# Nanobody substitutions against bacterial excinuclease ABC subunit C

Target sequence: MITQMQEKQIRSGSIAGWWVYLLRLKDNSLYCGITNDPERRLKQHNQGTASRYTRTRLPAQMVFKAPCPDRPAALKLEKQIKGLKKIQKEIMVKSGRLPTFLSEAK

Starting nanobody, numbered sequentially along the chain: QVKLEESGGGLVQAGGSLRLSCAASGSIFGIDGIGWFRQAPGKEREFVADIDSDDGKTYYADSVKGRFTIYRDNYKNTVYLQMNSLKPEDTAVYYCNAINEELEVNYWGQGTQVTVSS

The predicted pose of the binder on its target:
Amino acid sequence: MITQMQEKQIRSGSIAGWWVYLLRLKDNSLYCGITNDPERRLKQHNQGTASRYTRTRLPAQMVFKAPCPDRPAALKLEKQIKGLKKIQKEIMVKSGRLPTFLSEAK
Amino acid sequence: QVKLEESGGGLVQAGGSLRLSCAASGSIFGIDGIGWFRQAPGKEREFVADIDSDDGKTYYADSVKGRFTIYRDNYKNTVYLQMNSLKPEDTAVYYCNAINEELEVNYWGQGTQVTVSS
Repeated sequence: MITQMQEKQIRSGSIAGWWVYLLRLKDNSLYCGITNDPERRLKQHNQGTASRYTRTRLPAQMVFKAPCPDRPAALKLEKQIKGLKKIQKEIMVKSGRLPTFLSEAK
Repeated sequence: QVKLEESGGGLVQAGGSLRLSCAASGSIFGIDGIGWFRQAPGKEREFVADIDSDDGKTYYADSVKGRFTIYRDNYKNTVYLQMNSLKPEDTAVYYCNAINEELEVNYWGQGTQVTVSS
């Protein structure tokens, strides 16, 4: 049985993991970022202390996240996602999956 | 390092006005805007207003729209918050804030108290 502490670590993604994520903002735009703790980062955004862009468009809702093995991988993926058209990001949100050509990048 | 210093707080009657100042100094590279927050006793700090360093676009919390105006002095690295038609619910410590988003660092001033008496 997974202990309560181990379950929390797995759920939060704190075990050696990084994440890329998308937030849905009040103006219906999508914001892309990275973090080692999605729950903490969403809270920071909604407090207005994470990004000047998001704090003027609150509330924010996390509508997509994908794990990355480390911070350099997350940064690379973030840059690639920021270069996508909005329709491609909306497909990611709806499907819950990265586009195939991005999921093969390490 | 970025240093932020607030001034201009005080006691004022409801319906009155105050102007707050936030002077920024130090290594201001990576700072693309300055914002104001406030914190009332027993409450969480909340966003008030923000101004963009490049295009000067301004943003306000709904509770202060039409009453507060944020602007900057292009020559002094200073941002102002003109607060008009003050209400008792505007009573709080007001903080200016700058974010370096890449480093995930917030810079805060020490705050200036604004008290609006009924």

All structures and binding effects here are predictions from computer-modelled interfaces, not measurements.

## 1. D50E/D52P

In the binder's CDR2, Asp50 forms salt bridges with target Arg52 and Arg55, and Asp52 with Arg52. What does D50E/D52P do?

Result: Predicted binding is reduced, and no reliable pose emerges. Glutamate moves one charge outward and proline removes the other, so either could upset the arginine pairing.

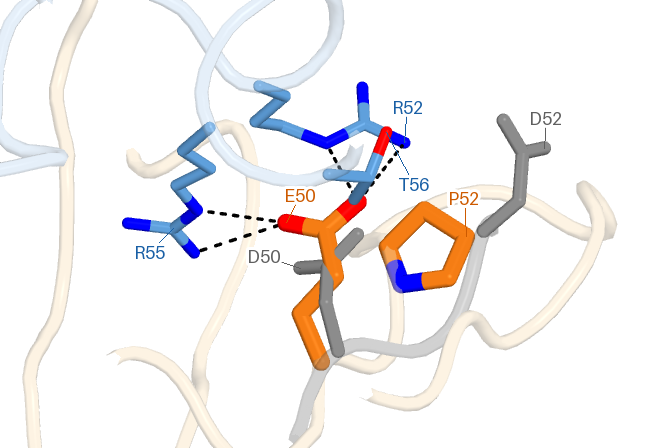
D50E/D52P near target Arg52 and Arg55, with old side chains gray, new ones orange and target residues blue. In every panel, a dashed line is a polar contact in that particular model; the description keeps to bonds found in a majority of the models.

## 2. D32E/E101H

Binder Asp32 (CDR1) pairs with target Arg52, while Glu101 (CDR3) hydrogen-bonds to target Tyr31 and Ser51. How does D32E/E101H fare?

Result: Predicted affinity decreases sharply. The pose is uncertain, but histidine may be unable to reproduce glutamate's hydrogen bonds.

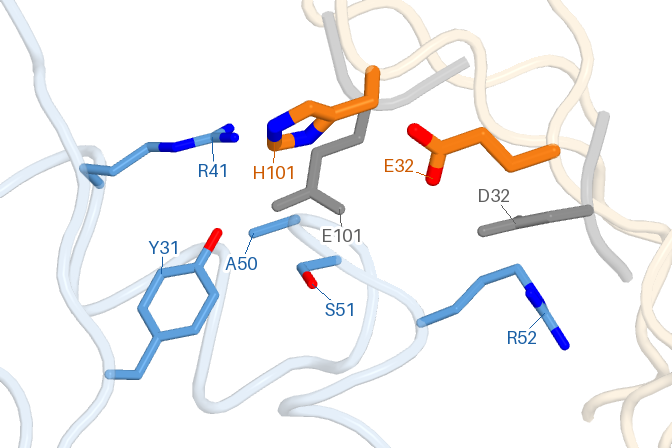
D32E/E101H near target Tyr31, Ser51 and Arg52.

## 3. D32S/D50F

Binder Asp32 and Asp50 both pair with target Arg52, and Asp50 also with Arg55. What follows from D32S/D50F?

Result: This is a much poorer predicted binder, with no dependable pose. Losing both acids probably leaves the arginines short of countercharge.

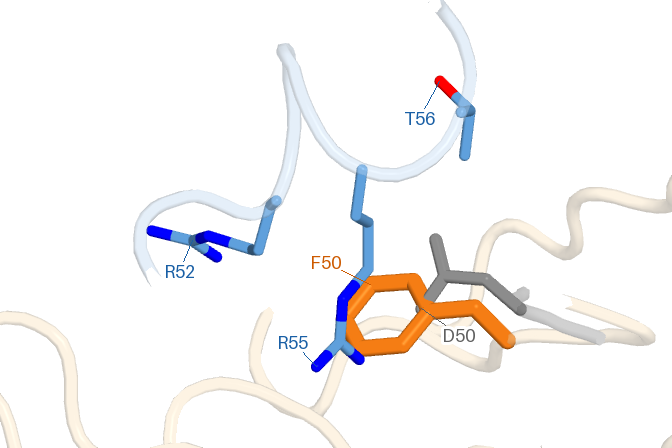
D50F near target Arg52 and Arg55.

## 4. D50L/N97Y

Target Arg55 has a salt bridge to binder Asp50 and a hydrogen bond to Asn97 in CDR3. How does D50L/N97Y affect binding?

Result: Predicted binding is greatly reduced, and placement is uncertain. Leucine cannot pair with arginine, and tyrosine may crowd it.

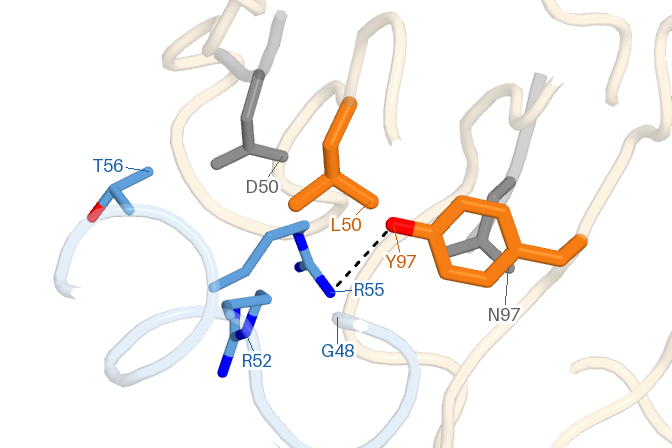
D50L/N97Y near target Arg52 and Arg55.

## 5. D50N/N97D

What if D50N/N97D swaps the acid and amide on these same binder partners of target Arg55?

Result: Predicted affinity decreases steeply, with no clear pose. Net charge is preserved, which suggests that the acid's position matters.

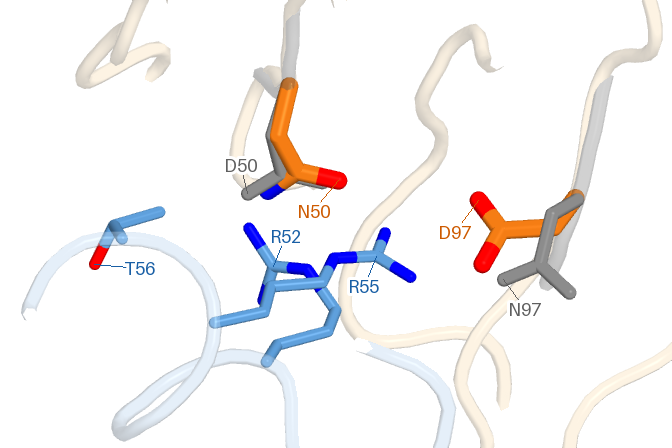
D50N/N97D laid onto the parent's pose, near target Arg52 and Arg55.

## 6. Y59A/E101W

Binder Tyr59 (CDR2) rests against target Thr56, and Glu101 hydrogen-bonds to target Tyr31 and Ser51. What does Y59A/E101W do?

Result: The variant is a far poorer predicted binder and has no trustworthy pose. Bulky tryptophan may fit badly among Glu101's polar partners, though Ala59 could contribute.

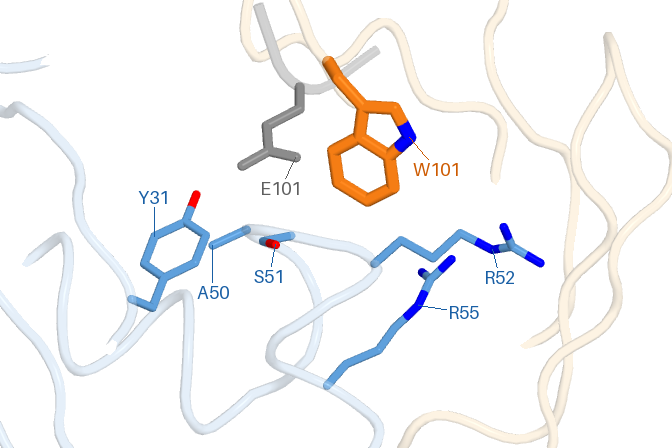
E101W near target Tyr31 and Ser51.

## 7. Y59F/E101D

Y59F/E101D removes a hydroxyl from the binder ring touching target Thr56 and shortens the acid reaching Tyr31 and Ser51. How does it compare?

Result: Predicted binding is reduced, and the pose is unresolved. Aspartate may fall short of those partners, but the substitutions cannot be separated.

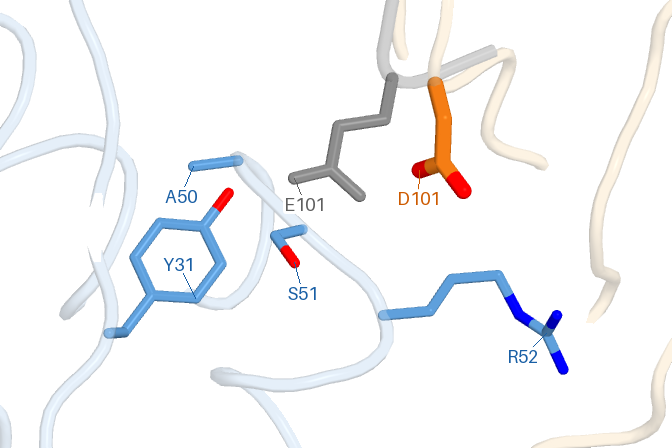
E101D near target Tyr31 and Ser51.

## 8. Y59G/I99V

Binder Tyr59 contacts target Thr56, and Ile99 (CDR3) lies against target Thr49 and Ser51. What happens when Y59G/I99V shrinks both?

Result: Predicted affinity increases, and this variant becomes the parent sequence. Gly59 only grazes Thr56, Val99 meets target Arg52, and binder Phe37 gains contact with Thr49. Arg52 loses its bonds to binder Asp32 and the Ile51 backbone. Smaller side chains may let the binder settle differently, though neither substitution is tested alone.

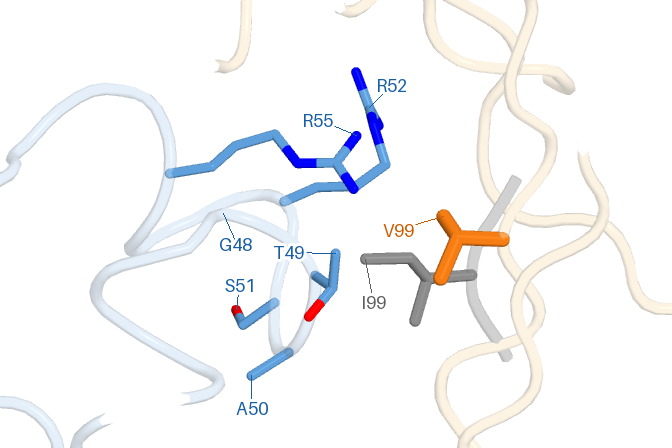
I99V near target Thr49, Ser51 and Arg52.

## 9. I51V/V99I

Binder Ile51 (CDR2) now just brushes target Arg52, while Val99 sits against it. What is the effect of I51V/V99I?

Result: Predicted binding is improved, making this the new parent sequence, with Gly59 retained. Val51 remains marginal, while Ile99 contacts target Ala50 as well as Arg52. Fuller packing against this target loop may explain the gain, but Val51 could also help.

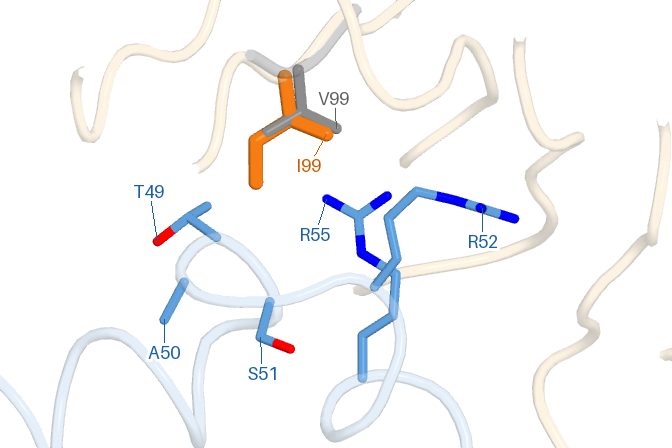
V99I near target Ala50 and Arg52.

## 10. D50I/I99T

Binder Asp50 bridges target Arg52 and Arg55, and Ile99 covers Ala50 and Arg52. How does D50I/I99T fare?

Result: Predicted affinity decreases greatly, with no credible pose. The variant gives up both a charge and nonpolar surface, and either loss could matter.

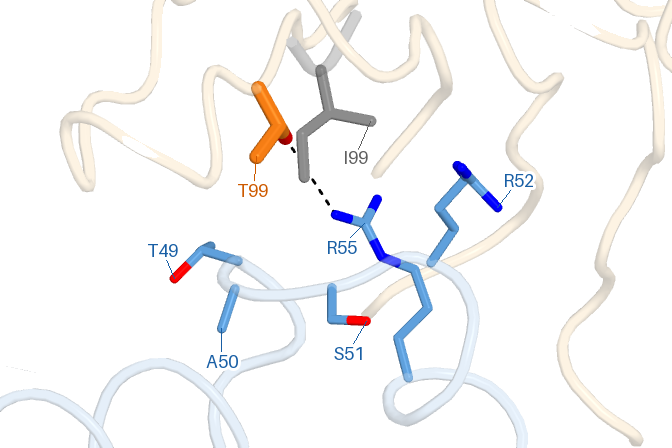
I99T near target Ala50 and Arg52.

## 11. D50Q/N97G

Binder Asp50 pairs with target Arg52 and Arg55, whereas Asn97 now scarcely reaches Arg55. What does D50Q/N97G do?

Result: It gives a much poorer predicted binder of uncertain placement. With Asn97 contributing little contact, the lost charge is the likelier cause.

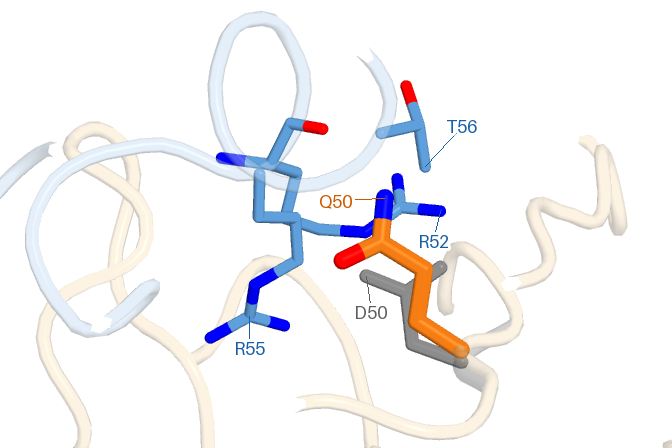
D50Q laid onto the parent's pose, near target Arg52 and Arg55.

## 12. G33D/D52S

Binder Gly33 (CDR1) skims target Arg52, and Asp52 forms a salt bridge with it. What if G33D/D52S relocates the acid?

Result: Predicted binding is strongly reduced. Both new residues touch Arg52, and Asp33 pairs with Arg55. CDR3 gains contacts, but framework Phe37, Phe47 and Asp62 lose theirs with target Arg55, Thr56 and Lys26, respectively. The new bonds apparently cannot make up for the old ones.

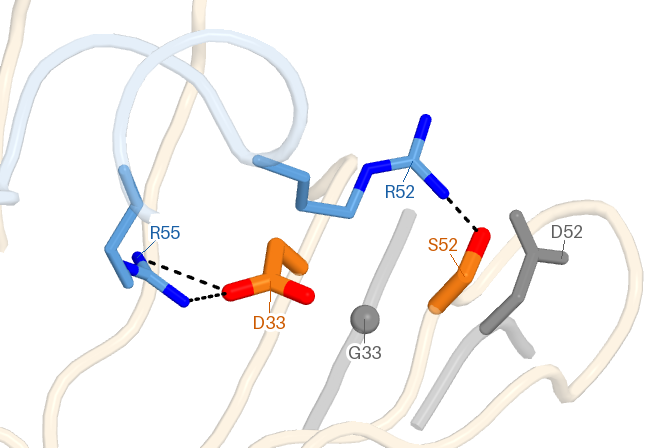
G33D/D52S near target Arg52 and Arg55.

## 13. G33N/D50E

G33N/D50E adds a binder side chain at the edge of target Arg52 and lengthens the acid bridging Arg52 and Arg55. What follows?

Result: Predicted affinity decreases markedly, and no firm pose is found. Charge is unchanged, so crowding or misplaced reach is plausible.

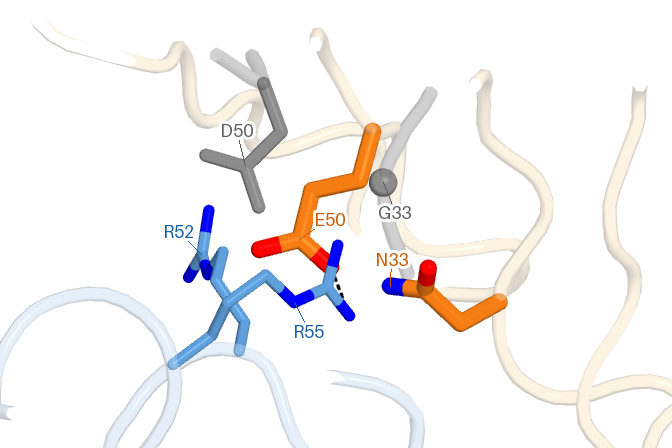
G33N/D50E near target Arg52 and Arg55.

## 14. E104K/N106Y

In the binder's CDR3, Glu104 pairs with target Arg41, and Asn106 hydrogen-bonds to the target's Thr49 backbone. How does E104K/N106Y compare?

Result: The variant is a far poorer predicted binder, without a reliable pose. Lysine may repel Arg41, and tyrosine may be too long for the backbone bond.

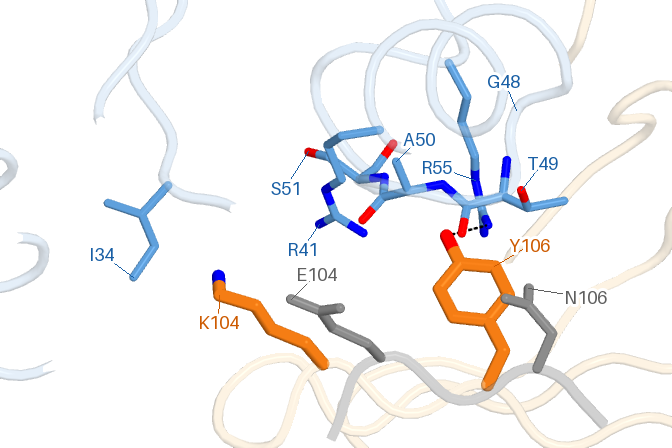
E104K/N106Y near target Arg41 and Thr49.

## 15. D50W/I99V

Binder Asp50 engages target Arg52 and Arg55, while Ile99 contacts Ala50 and Arg52. What does D50W/I99V do?

Result: Predicted binding is severely reduced, and the pose is doubtful. Val99 was tolerated in variant 8, so suspicion falls on the large, uncharged Trp50.

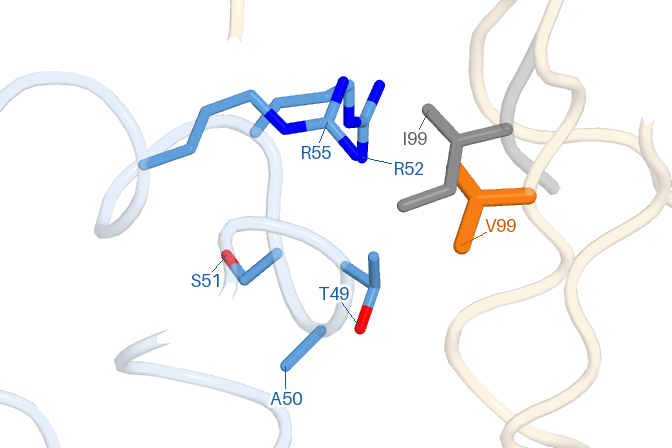
I99V near target Ala50 and Arg52.

## 16. G33A/E104M

Binder Gly33 lies at the edge of target Arg52, and Glu104 forms a salt bridge with Arg41. How does G33A/E104M fare?

Result: Predicted affinity decreases. Ala33 gains contact with Arg52, but Met104 only brushes target Ile34 and Arg41. The lost salt bridge probably outweighs any added packing.

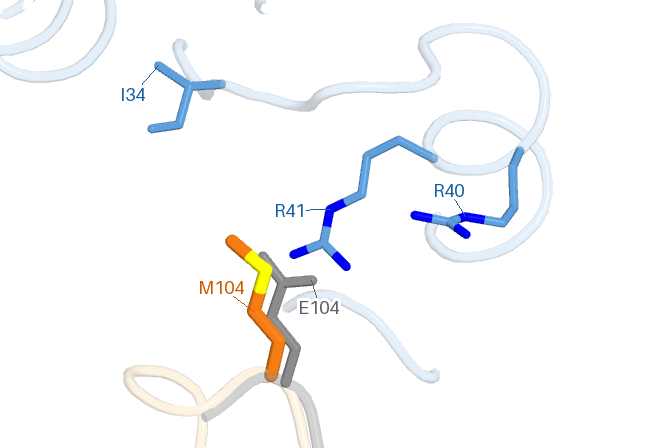
E104M near target Ile34 and Arg41.

## 17. G33E/D52P

Binder Gly33 grazes target Arg52, and Asp52 pairs with it. What is the effect of G33E/D52P?

Result: This is a much poorer predicted binder. The pose shifts, with both new residues touching Arg52 and Glu33 pairing with Arg55. CDR3 gains contacts, but the same framework contacts disappear as in variant 12. Again, an acid at 33 seems a poor replacement for Asp52.

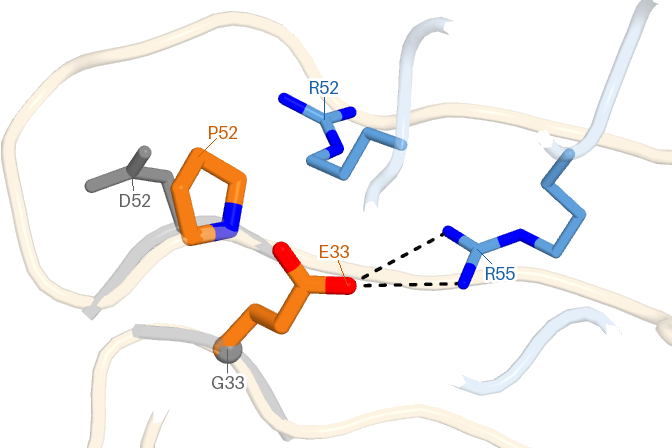
G33E/D52P near target Arg52 and Arg55, with the parent laid onto the new pose.

## 18. D50S/I99N

Binder Asp50 bridges target Arg52 and Arg55, and Ile99 rests on Ala50 and Arg52. What happens with D50S/I99N?

Result: Predicted binding is greatly reduced. In a shifted pose, Ser50 hydrogen-bonds to Arg55 and Asn99 to the target's Thr49 backbone. Binder Asp54 pairs with Arg52, but Phe37 and Phe47 lose contacts, and binder Lys57 approaches the like-charged target Arg57. The new bonds seem insufficient to offset the lost salt bridges and packing.

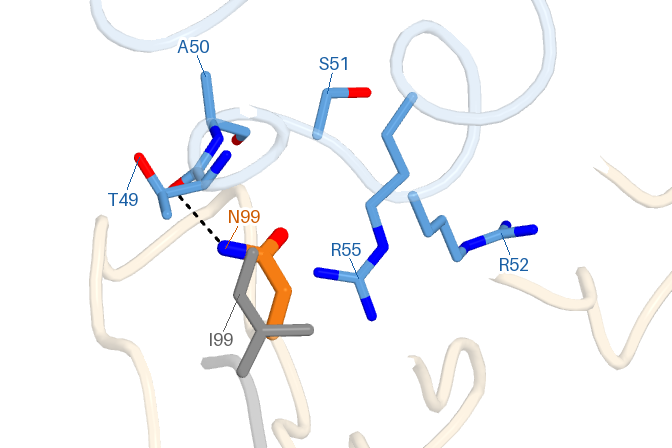
I99N near target Thr49, Ala50 and Arg52.

## What this target wants from a binder

Variant 9 is the best overall, a far better predicted binder than the start, with a confidently modelled interface. Its net change is I51V/Y59G.

Final sequence: QVKLEESGGGLVQAGGSLRLSCAASGSIFGIDGIGWFRQAPGKEREFVADVDSDDGKTGYADSVKGRFTIYRDNYKNTVYLQMNSLKPEDTAVYYCNAINEELEVNYWGQGTQVTVSS

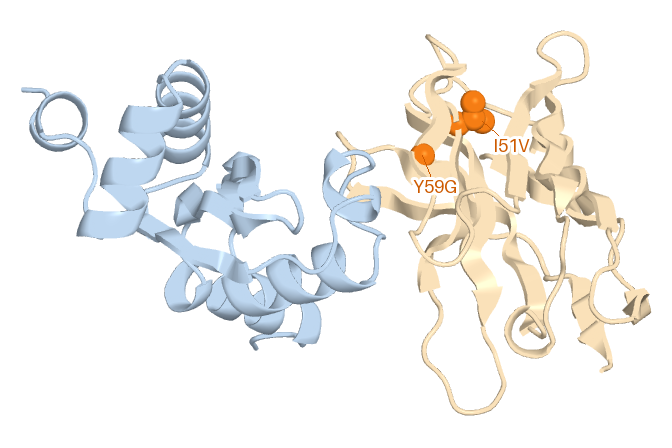
The final complex, target pale blue and binder pale orange, with side chains that differ from the start as orange spheres.

The predictions favor well-placed acids facing the target's positive charges. Binder Asp50 and Asp52 hold loop residue Arg52, and Asp50 also reaches helical Arg55. Glu104 pairs with target Arg41, and Asp62 with Lys26.

Around the target's loop and adjoining helix, they favor nonpolar packing: binder Ile99 on Ala50 and Arg52, Phe37 and Trp108 on Thr49, and Phe47 on Arg55 and Thr56. Polar Glu101 and Asn106 bond to the target backbone at Arg52 and Thr49, while the binder's Lys57 backbone bonds to Arg52. Binder position 59 needs no ring.

The predictions disfavor replacing binder Asp50, even with glutamate, as well as removing the acids at 52 or 104, altering Glu101, enlarging Gly33 or making position 99 polar. Because every variant carries paired substitutions, these single-position preferences remain inferences.